User: The target is an HTH domain-containing protein from Clostridium.

Target sequence: MVSTNLHYADDILRENIQGLAKNYKIELNTLSKMLGVNYIWLKDFMDKKVHLNIHFFNRMHLGENYKSTDDSANAPNALWFSHVISMLYDGIDTISEDSRVKAIIDGLTMNYAMSYESIALYSSLSLNDVESFMTDTNSISFEKKYKLAVATLFLHYLLKKEPNYDFTKAEGND

Starting nanobody, numbered sequentially along the chain: EVQLVESGGGLVQAGGSLRLSCVASGITIGGFTMAWYRQPPGNERDWVATIFPKLTIYADSVKGRFTVSRDNAKNTLYLQMNSLEPEDTATYYCWDPNHDIWGQGTLVTVSS

Model: All structures and binding effects here come from computation, not measurement.

User: What happens with serine in place of the binder's Thr28 and alanine in place of Pro53?

Model: Thr28 hydrogen-bonds to target Lys102 and, through its backbone, Asp106; Pro53 lies against the helix around target Asp90. The mutant comes out ahead in the prediction and becomes the current lead. Ser28 keeps the backbone bond, while Ala53 covers less of the helix. Smaller side chains may let the binder settle differently, though neither change can be credited alone.

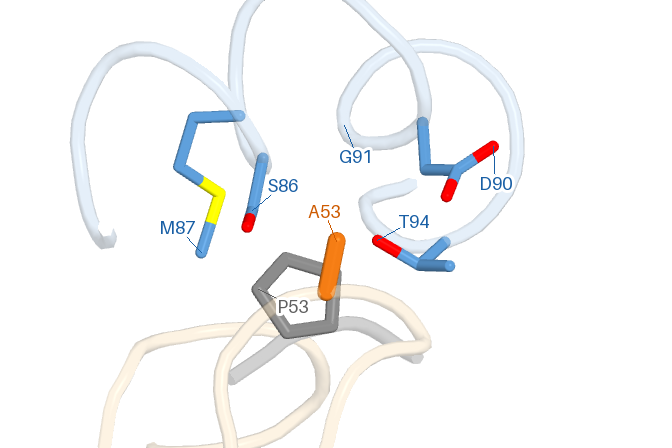
Alanine in place of Pro53 near target Met87, Asp90 and Thr94, with the old side chain gray, the new orange and the target blue. Each close-up shows one of several predicted models, with close polar atoms joined by dashes; the discussion ignores those that don't recur across predictions.

User: What about valine in place of Thr33, leucine in place of Pro97 and tryptophan in place of Asp100?

Model: Thr33 hydrogen-bonds to target His83; the others have no steady partner. This is expected to be a much weaker binder. Leu97 and Trp100 reach target Phe167, but valine cannot make the hydrogen bond, and the binder shifts, pulling Phe32 off target Ile95 and Ala103. Those losses probably outweigh the gains.

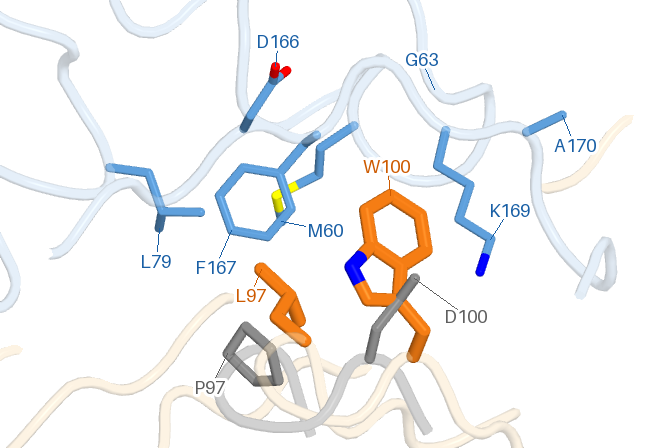
Leucine and tryptophan in place of Pro97 and Asp100, near target Met60, Leu79 and Phe167.

User: And phenylalanine in place of both Gly31 and His99, with lysine in place of Leu55?

Model: Gly31 grazes target Ile95, Leu55 meets target Ile12 and Leu13, and His99 rests on target Met110. The combination is computed to be strongly unfavorable. The binder moves, Phe31 takes over Phe32's contacts with target Ile95 and Ala103, and Phe99 finds no partner. Lysine probably suits the hydrophobic patch poorly too.

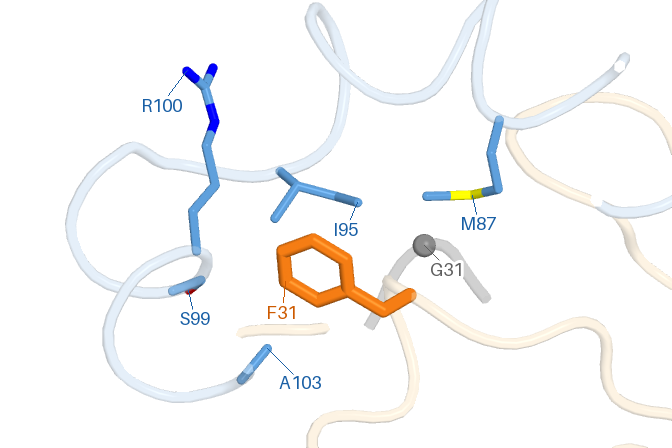
Phenylalanine in place of Gly31 near target Ile95 and Ala103, with the old binder laid onto the new pose.

User: How about tryptophan in place of Phe52 and aspartate in place of Thr56?

Model: Phe52 sits among target Phe57, Leu79, Ser82, His83 and Ser86; Thr56 brushes target Tyr8. The mutant falls far behind in the prediction. Trp52 loses Leu79, and Asp56 has no steady contact. The larger ring may fit poorly, although the added charge could also contribute.

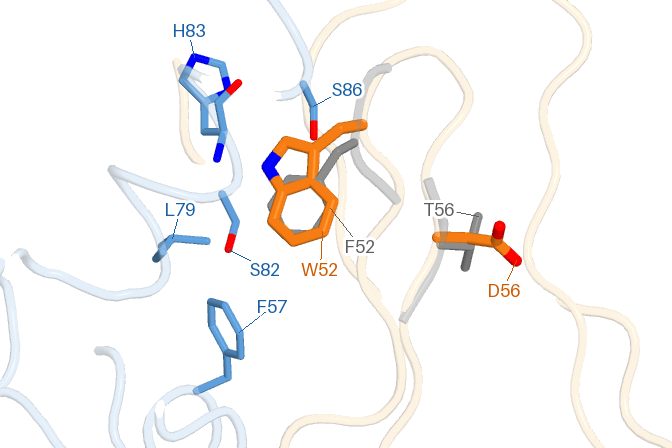
Tryptophan and aspartate in place of Phe52 and Thr56, with target Phe57, Leu79 and His83.

User: Suppose isoleucine goes in place of Thr50, and histidine in place of Lys54?

Model: Thr50 touches target Phe57, and Lys54 forms a salt bridge with target Asp90. The pair is computed to be unfavorable. His54 offers a hydrogen bond instead of the charge pairing, Ile50 switches to target Leu79, and Phe52 loses target Phe57. Any of these could be costly.

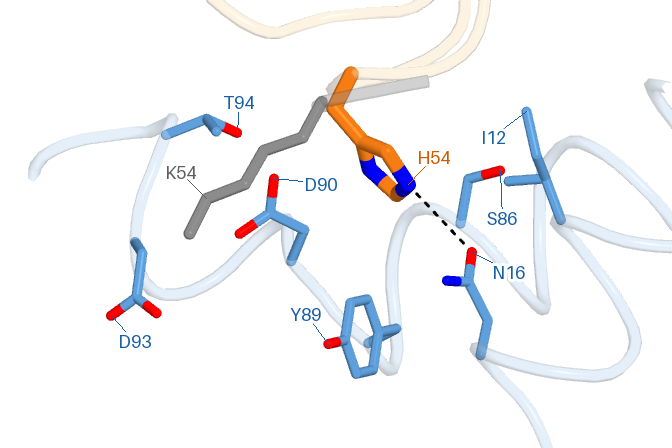
Histidine in place of Lys54, near target Asp90 and Thr94.

User: What of valine in place of Thr33, with glycine in place of both Ala59 and Asp100?

Model: Only Thr33 has a steady partner, target His83. A much weaker binder is expected. Valine again gives up the hydrogen bond, and the salt bridge to target Asp90 disappears. The glycines may also loosen the binder's backbone.

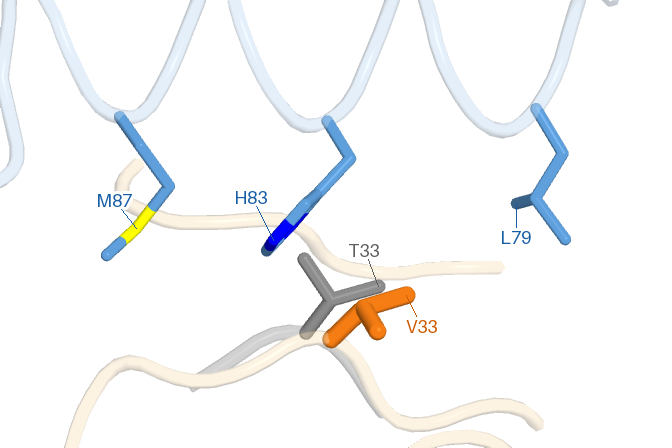
Valine in place of Thr33, beside target Leu79, His83 and Met87.

User: And histidine in place of Gly31, tyrosine in place of Thr56 and leucine in place of Ile57?

Model: Gly31 and Thr56 only skim the surface, while Ile57 contacts target Ala9 and Phe57. This one comes out behind in the prediction. His31 bonds to the backbone of target Thr94, but both Leu57 and Phe52 lose target Phe57, and the bridge to target Asp90 breaks, probably outweighing that gain.

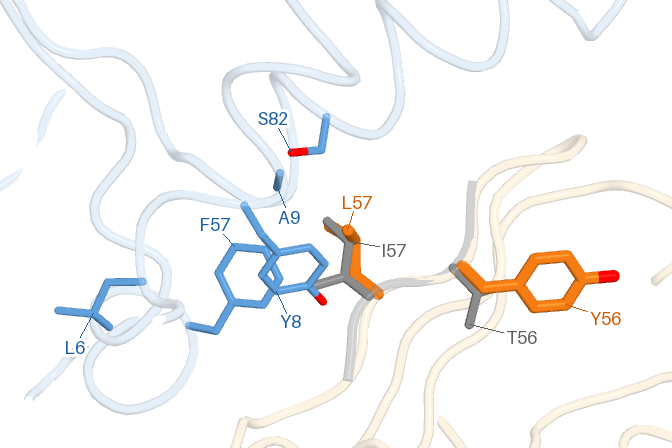
Tyrosine and leucine in place of Thr56 and Ile57, near target Tyr8, Ala9 and Phe57.

User: What about glutamine in place of Thr33, with tryptophan in place of both Pro97 and Asp100?

Model: Of these, just Thr33 engages the target, at His83. The set is computed to be very unfavorable. Gln33 keeps the hydrogen bond, Trp97 reaches target Leu79 as Trp95 loses it, and Trp100 finds no steady partner. These modest differences do not explain so large a drop.

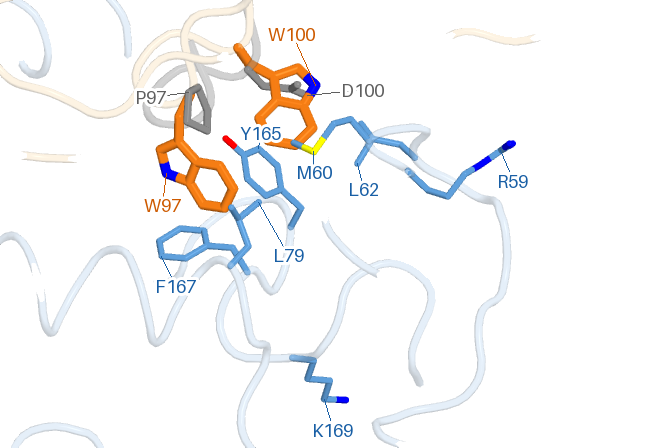
Tryptophans in place of Pro97 and Asp100, near target Arg59, Leu79 and Phe167.

User: How does it fare with threonine in place of Phe52, phenylalanine in place of Leu55 and isoleucine in place of Pro97?

Model: Phe52 spans target Phe57 and the His83 helix, Leu55 meets target Ile12 and Leu13, and Pro97 is unengaged. The prediction puts this mutant far behind. Phe55 adds target Ser86 and Ile97 adds nothing, while Thr52 retains only Ser86. Removing the ring at 52 is the likeliest cost.

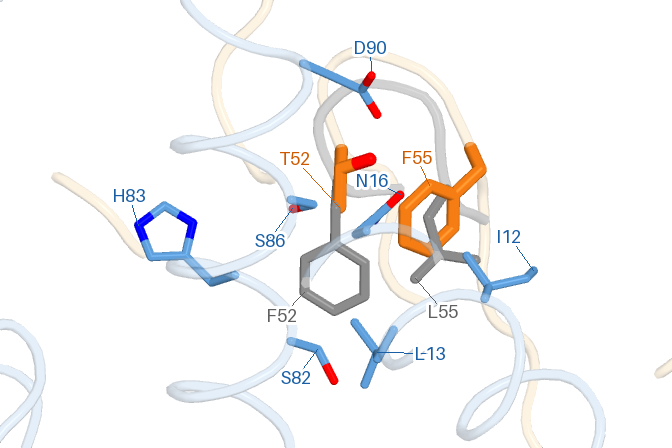
Threonine and phenylalanine in place of Phe52 and Leu55, near target Ile12, His83 and Ser86.

User: And valine in place of Ile27, with glutamate in place of Asp100?

Model: Ile27 leans on target Asp106; Asp100 has no steady contact. The prediction is about level, so the current lead stays. Val27 still reaches Asp106 and Glu100 merely grazes target His61, as might be expected of such conservative changes.

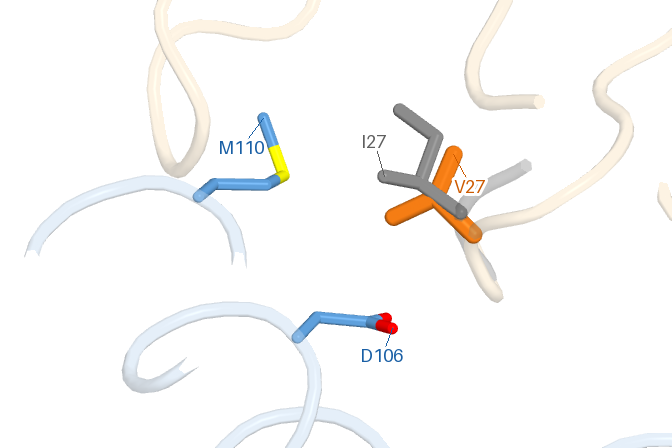
Valine in place of Ile27, near target Asp106 and Met110.

User: What if phenylalanine goes in place of Ile29, Pro97 and His99?

Model: Only His99 is engaged, with target Met110. This is expected to be a stronger binder, and all three changes enter the current lead. Phe29 stays unengaged, Phe97 meets target Leu79 and His83, and Phe99 spreads across target Asp106, Gly107 and Met110. The added packing likely outweighs losing the bridge to target Asp90. Phe99 found no partner in the earlier shifted pose, so context seems to matter.

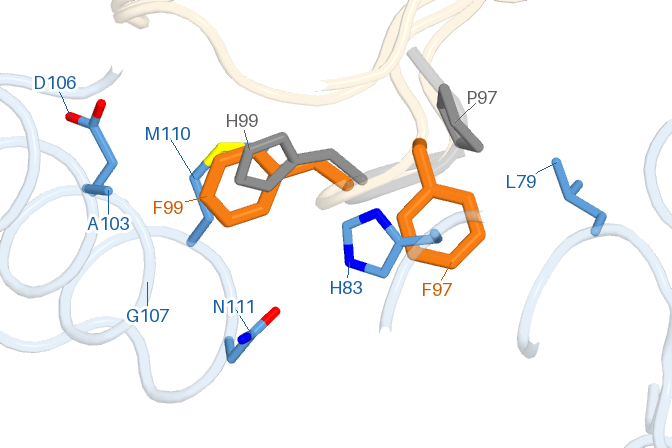
Phenylalanines in place of Pro97 and His99, near target Leu79, His83, Gly107 and Met110.

User: How about tyrosine in place of Phe32 and proline in place of Ala53?

Model: Phe32 contacts target Ile95 and Ala103; Ala53 contacts target Met87 and Asp90. The pair is computed to be roughly neutral and is not kept. Tyr32 adds Met87, and Pro53 covers more helix. Extra contact evidently need not help, and alanine at 53 may not be essential.

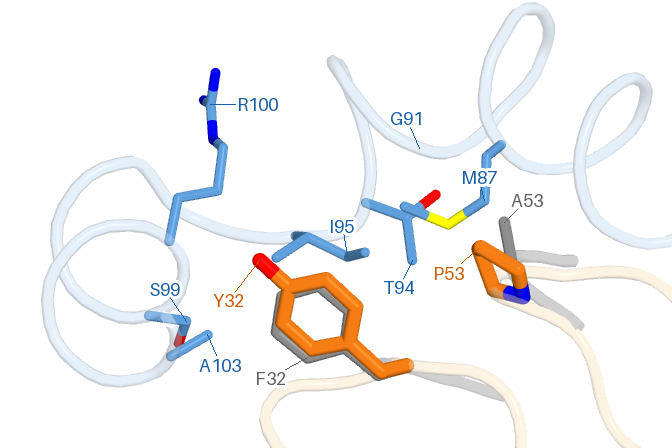
Tyrosine and proline in place of Phe32 and Ala53, near target Met87, Thr94 and Ile95.

User: And aspartate in place of Gly30, with serine in place of Gly31?

Model: Both glycines lightly brush the region around target Ile95. Predicted binding is essentially unchanged, and the current lead stands. Asp30 hydrogen-bonds to target Ser96 and Ser99, and Ser31 touches target Thr94. The new bonds may simply replace bonds to water.

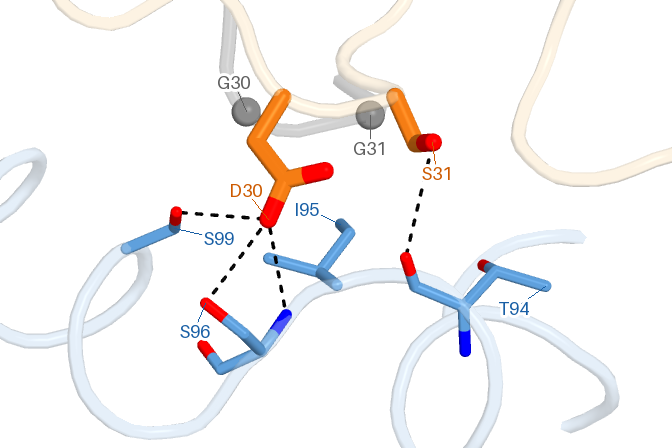
Aspartate and serine in place of Gly30 and Gly31, near target Thr94, Ser96 and Ser99.

User: What about alanine in place of Ser28, phenylalanine in place of Leu55 and tryptophan in place of Phe97?

Model: Ser28 meets target Lys102 and Asp106, Leu55 target Ile12, and Phe97 target Leu79 and His83. The mutant comes out ahead in the prediction and is now the current lead. Trp97 adds target Trp80 and Phe167 and hydrogen-bonds to His83. Ala28 gains target Ala103, Phe55 gains target Ser86, and the bridge to target Asp90 returns. Fuller packing plausibly helps, though Trp97 and Phe55 each appeared in an unfavorable mutant, so neither guarantees a gain.

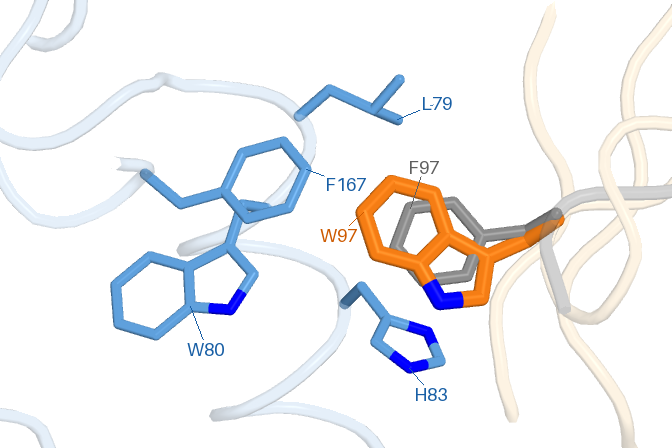
Tryptophan in place of Phe97, among target Leu79, Trp80, His83 and Phe167.

User: Suppose asparagine goes in place of Gly26, glycine in place of Thr33 and threonine in place of Ile57?

Model: Gly26 skims target Asp106, Thr33 bonds to target His83, and Ile57 lies against target Tyr8, Ala9 and Phe57. This is computed to be highly unfavorable. No reliable binding arrangement emerges, so the new contacts are unknown. Losing a hydroxyl at 33 and hydrophobic bulk at 57 is a plausible cause.

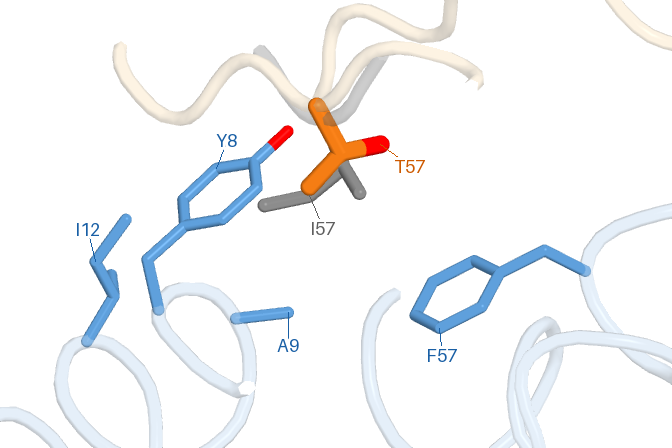
Threonine in place of Ile57 near target Tyr8, Ala9 and Phe57, with the mutant laid onto the earlier design's pose.

User: And isoleucine in place of Gly30, leucine in place of Phe32 and methionine in place of Trp97?

Model: Gly30 grazes target Ile95, Phe32 contacts it and target Ala103, and Trp97 nestles among target Leu79, Trp80, His83 and Phe167. The mutant is expected to bind more weakly. Ile30 and Leu32 lack steady partners, and Met97 loses Trp80, Phe167 and the hydrogen bond. The smaller side chains at 32 and 97 probably leave gaps.

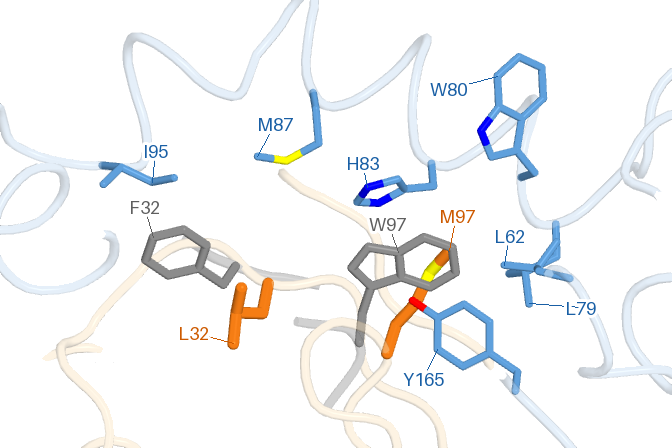
Leucine and methionine in place of Phe32 and Trp97, near target Trp80, His83 and Ile95.

User: What of leucine in place of Phe32, methionine in place of Tyr58 and tyrosine in place of Phe99?

Model: Phe32 touches target Ile95 and Ala103, Tyr58's backbone bonds to target Tyr8, and Phe99 covers target Asp106, Gly107 and Met110. This lands far behind in the prediction. Leu32 again disengages, Met58 bonds to target Asn5 instead, and Tyr99 makes only glancing contact, perhaps because its hydroxyl does not fit.

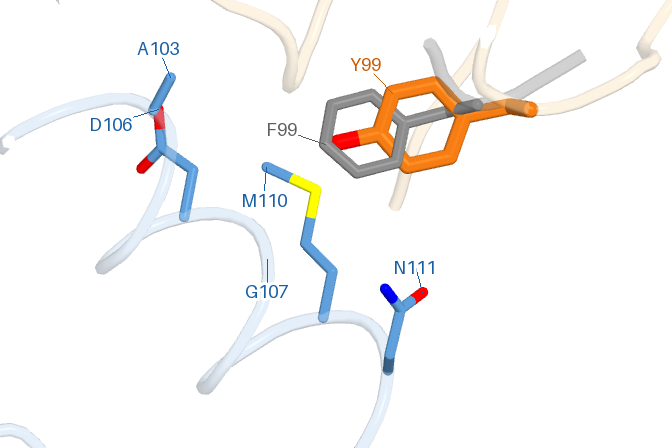
Tyrosine in place of Phe99, near target Asp106, Gly107 and Met110.

User: How about glutamine in place of Gly31, leucine in place of Phe52 and valine in place of Ile101?

Model: Gly31 brushes target Thr94, Phe52 spans target Phe57 and the His83 helix, and Ile101 touches target Met110. The changes are computed to be strongly unfavorable. Gln31 settles on Thr94, but Leu52 keeps only target Ser82 and Ser86, and Val101 loses Met110. Lost hydrophobic packing is the likely reason.

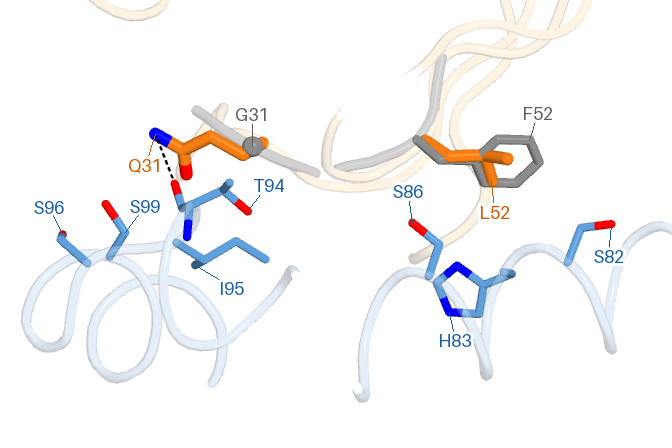
Glutamine and leucine in place of Gly31 and Phe52, near target Ser82, Ser86 and Thr94.

User: Which design is best overall, and what does this target want?

Model: The current lead, carrying Ala28, Phe29, Ala53, Phe55, Trp97 and Phe99, is far ahead of the start in the prediction, with a confidently modelled interface.

Its sequence: EVQLVESGGGLVQAGGSLRLSCVASGIAFGGFTMAWYRQPPGNERDWVATIFAKFTIYADSVKGRFTVSRDNAKNTLYLQMNSLEPEDTATYYCWDWNFDIWGQGTLVTVSS

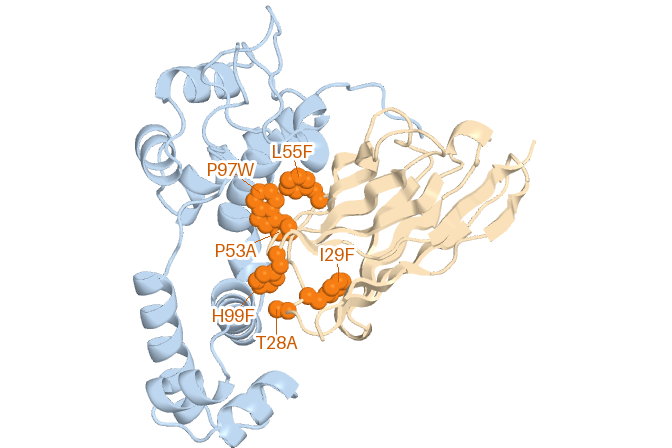
The whole final complex, target pale blue and binder pale orange, with side chains that differ from the start as orange spheres.

The predictions favor aromatic side chains against the target's helices: Phe52 by target Phe57 and His83, Trp97 by target Leu79 and Trp80, Phe99 over target Gly107 and Met110, and phenylalanine or tyrosine at 32 by target Ile95. They also favor hydrophobic Phe55 and Ile57 near target Ile12 and Ala9, Thr33 bonding to target His83, Lys54 facing target Asp90, and a small residue at 28.

They argue against replacing Phe52 or Thr33, bulk at 31, leucine at 32, and tryptophan or glycine in place of Asp100, which now pairs with target Arg59. Every mutant combines changes, so these single-position preferences remain inferences.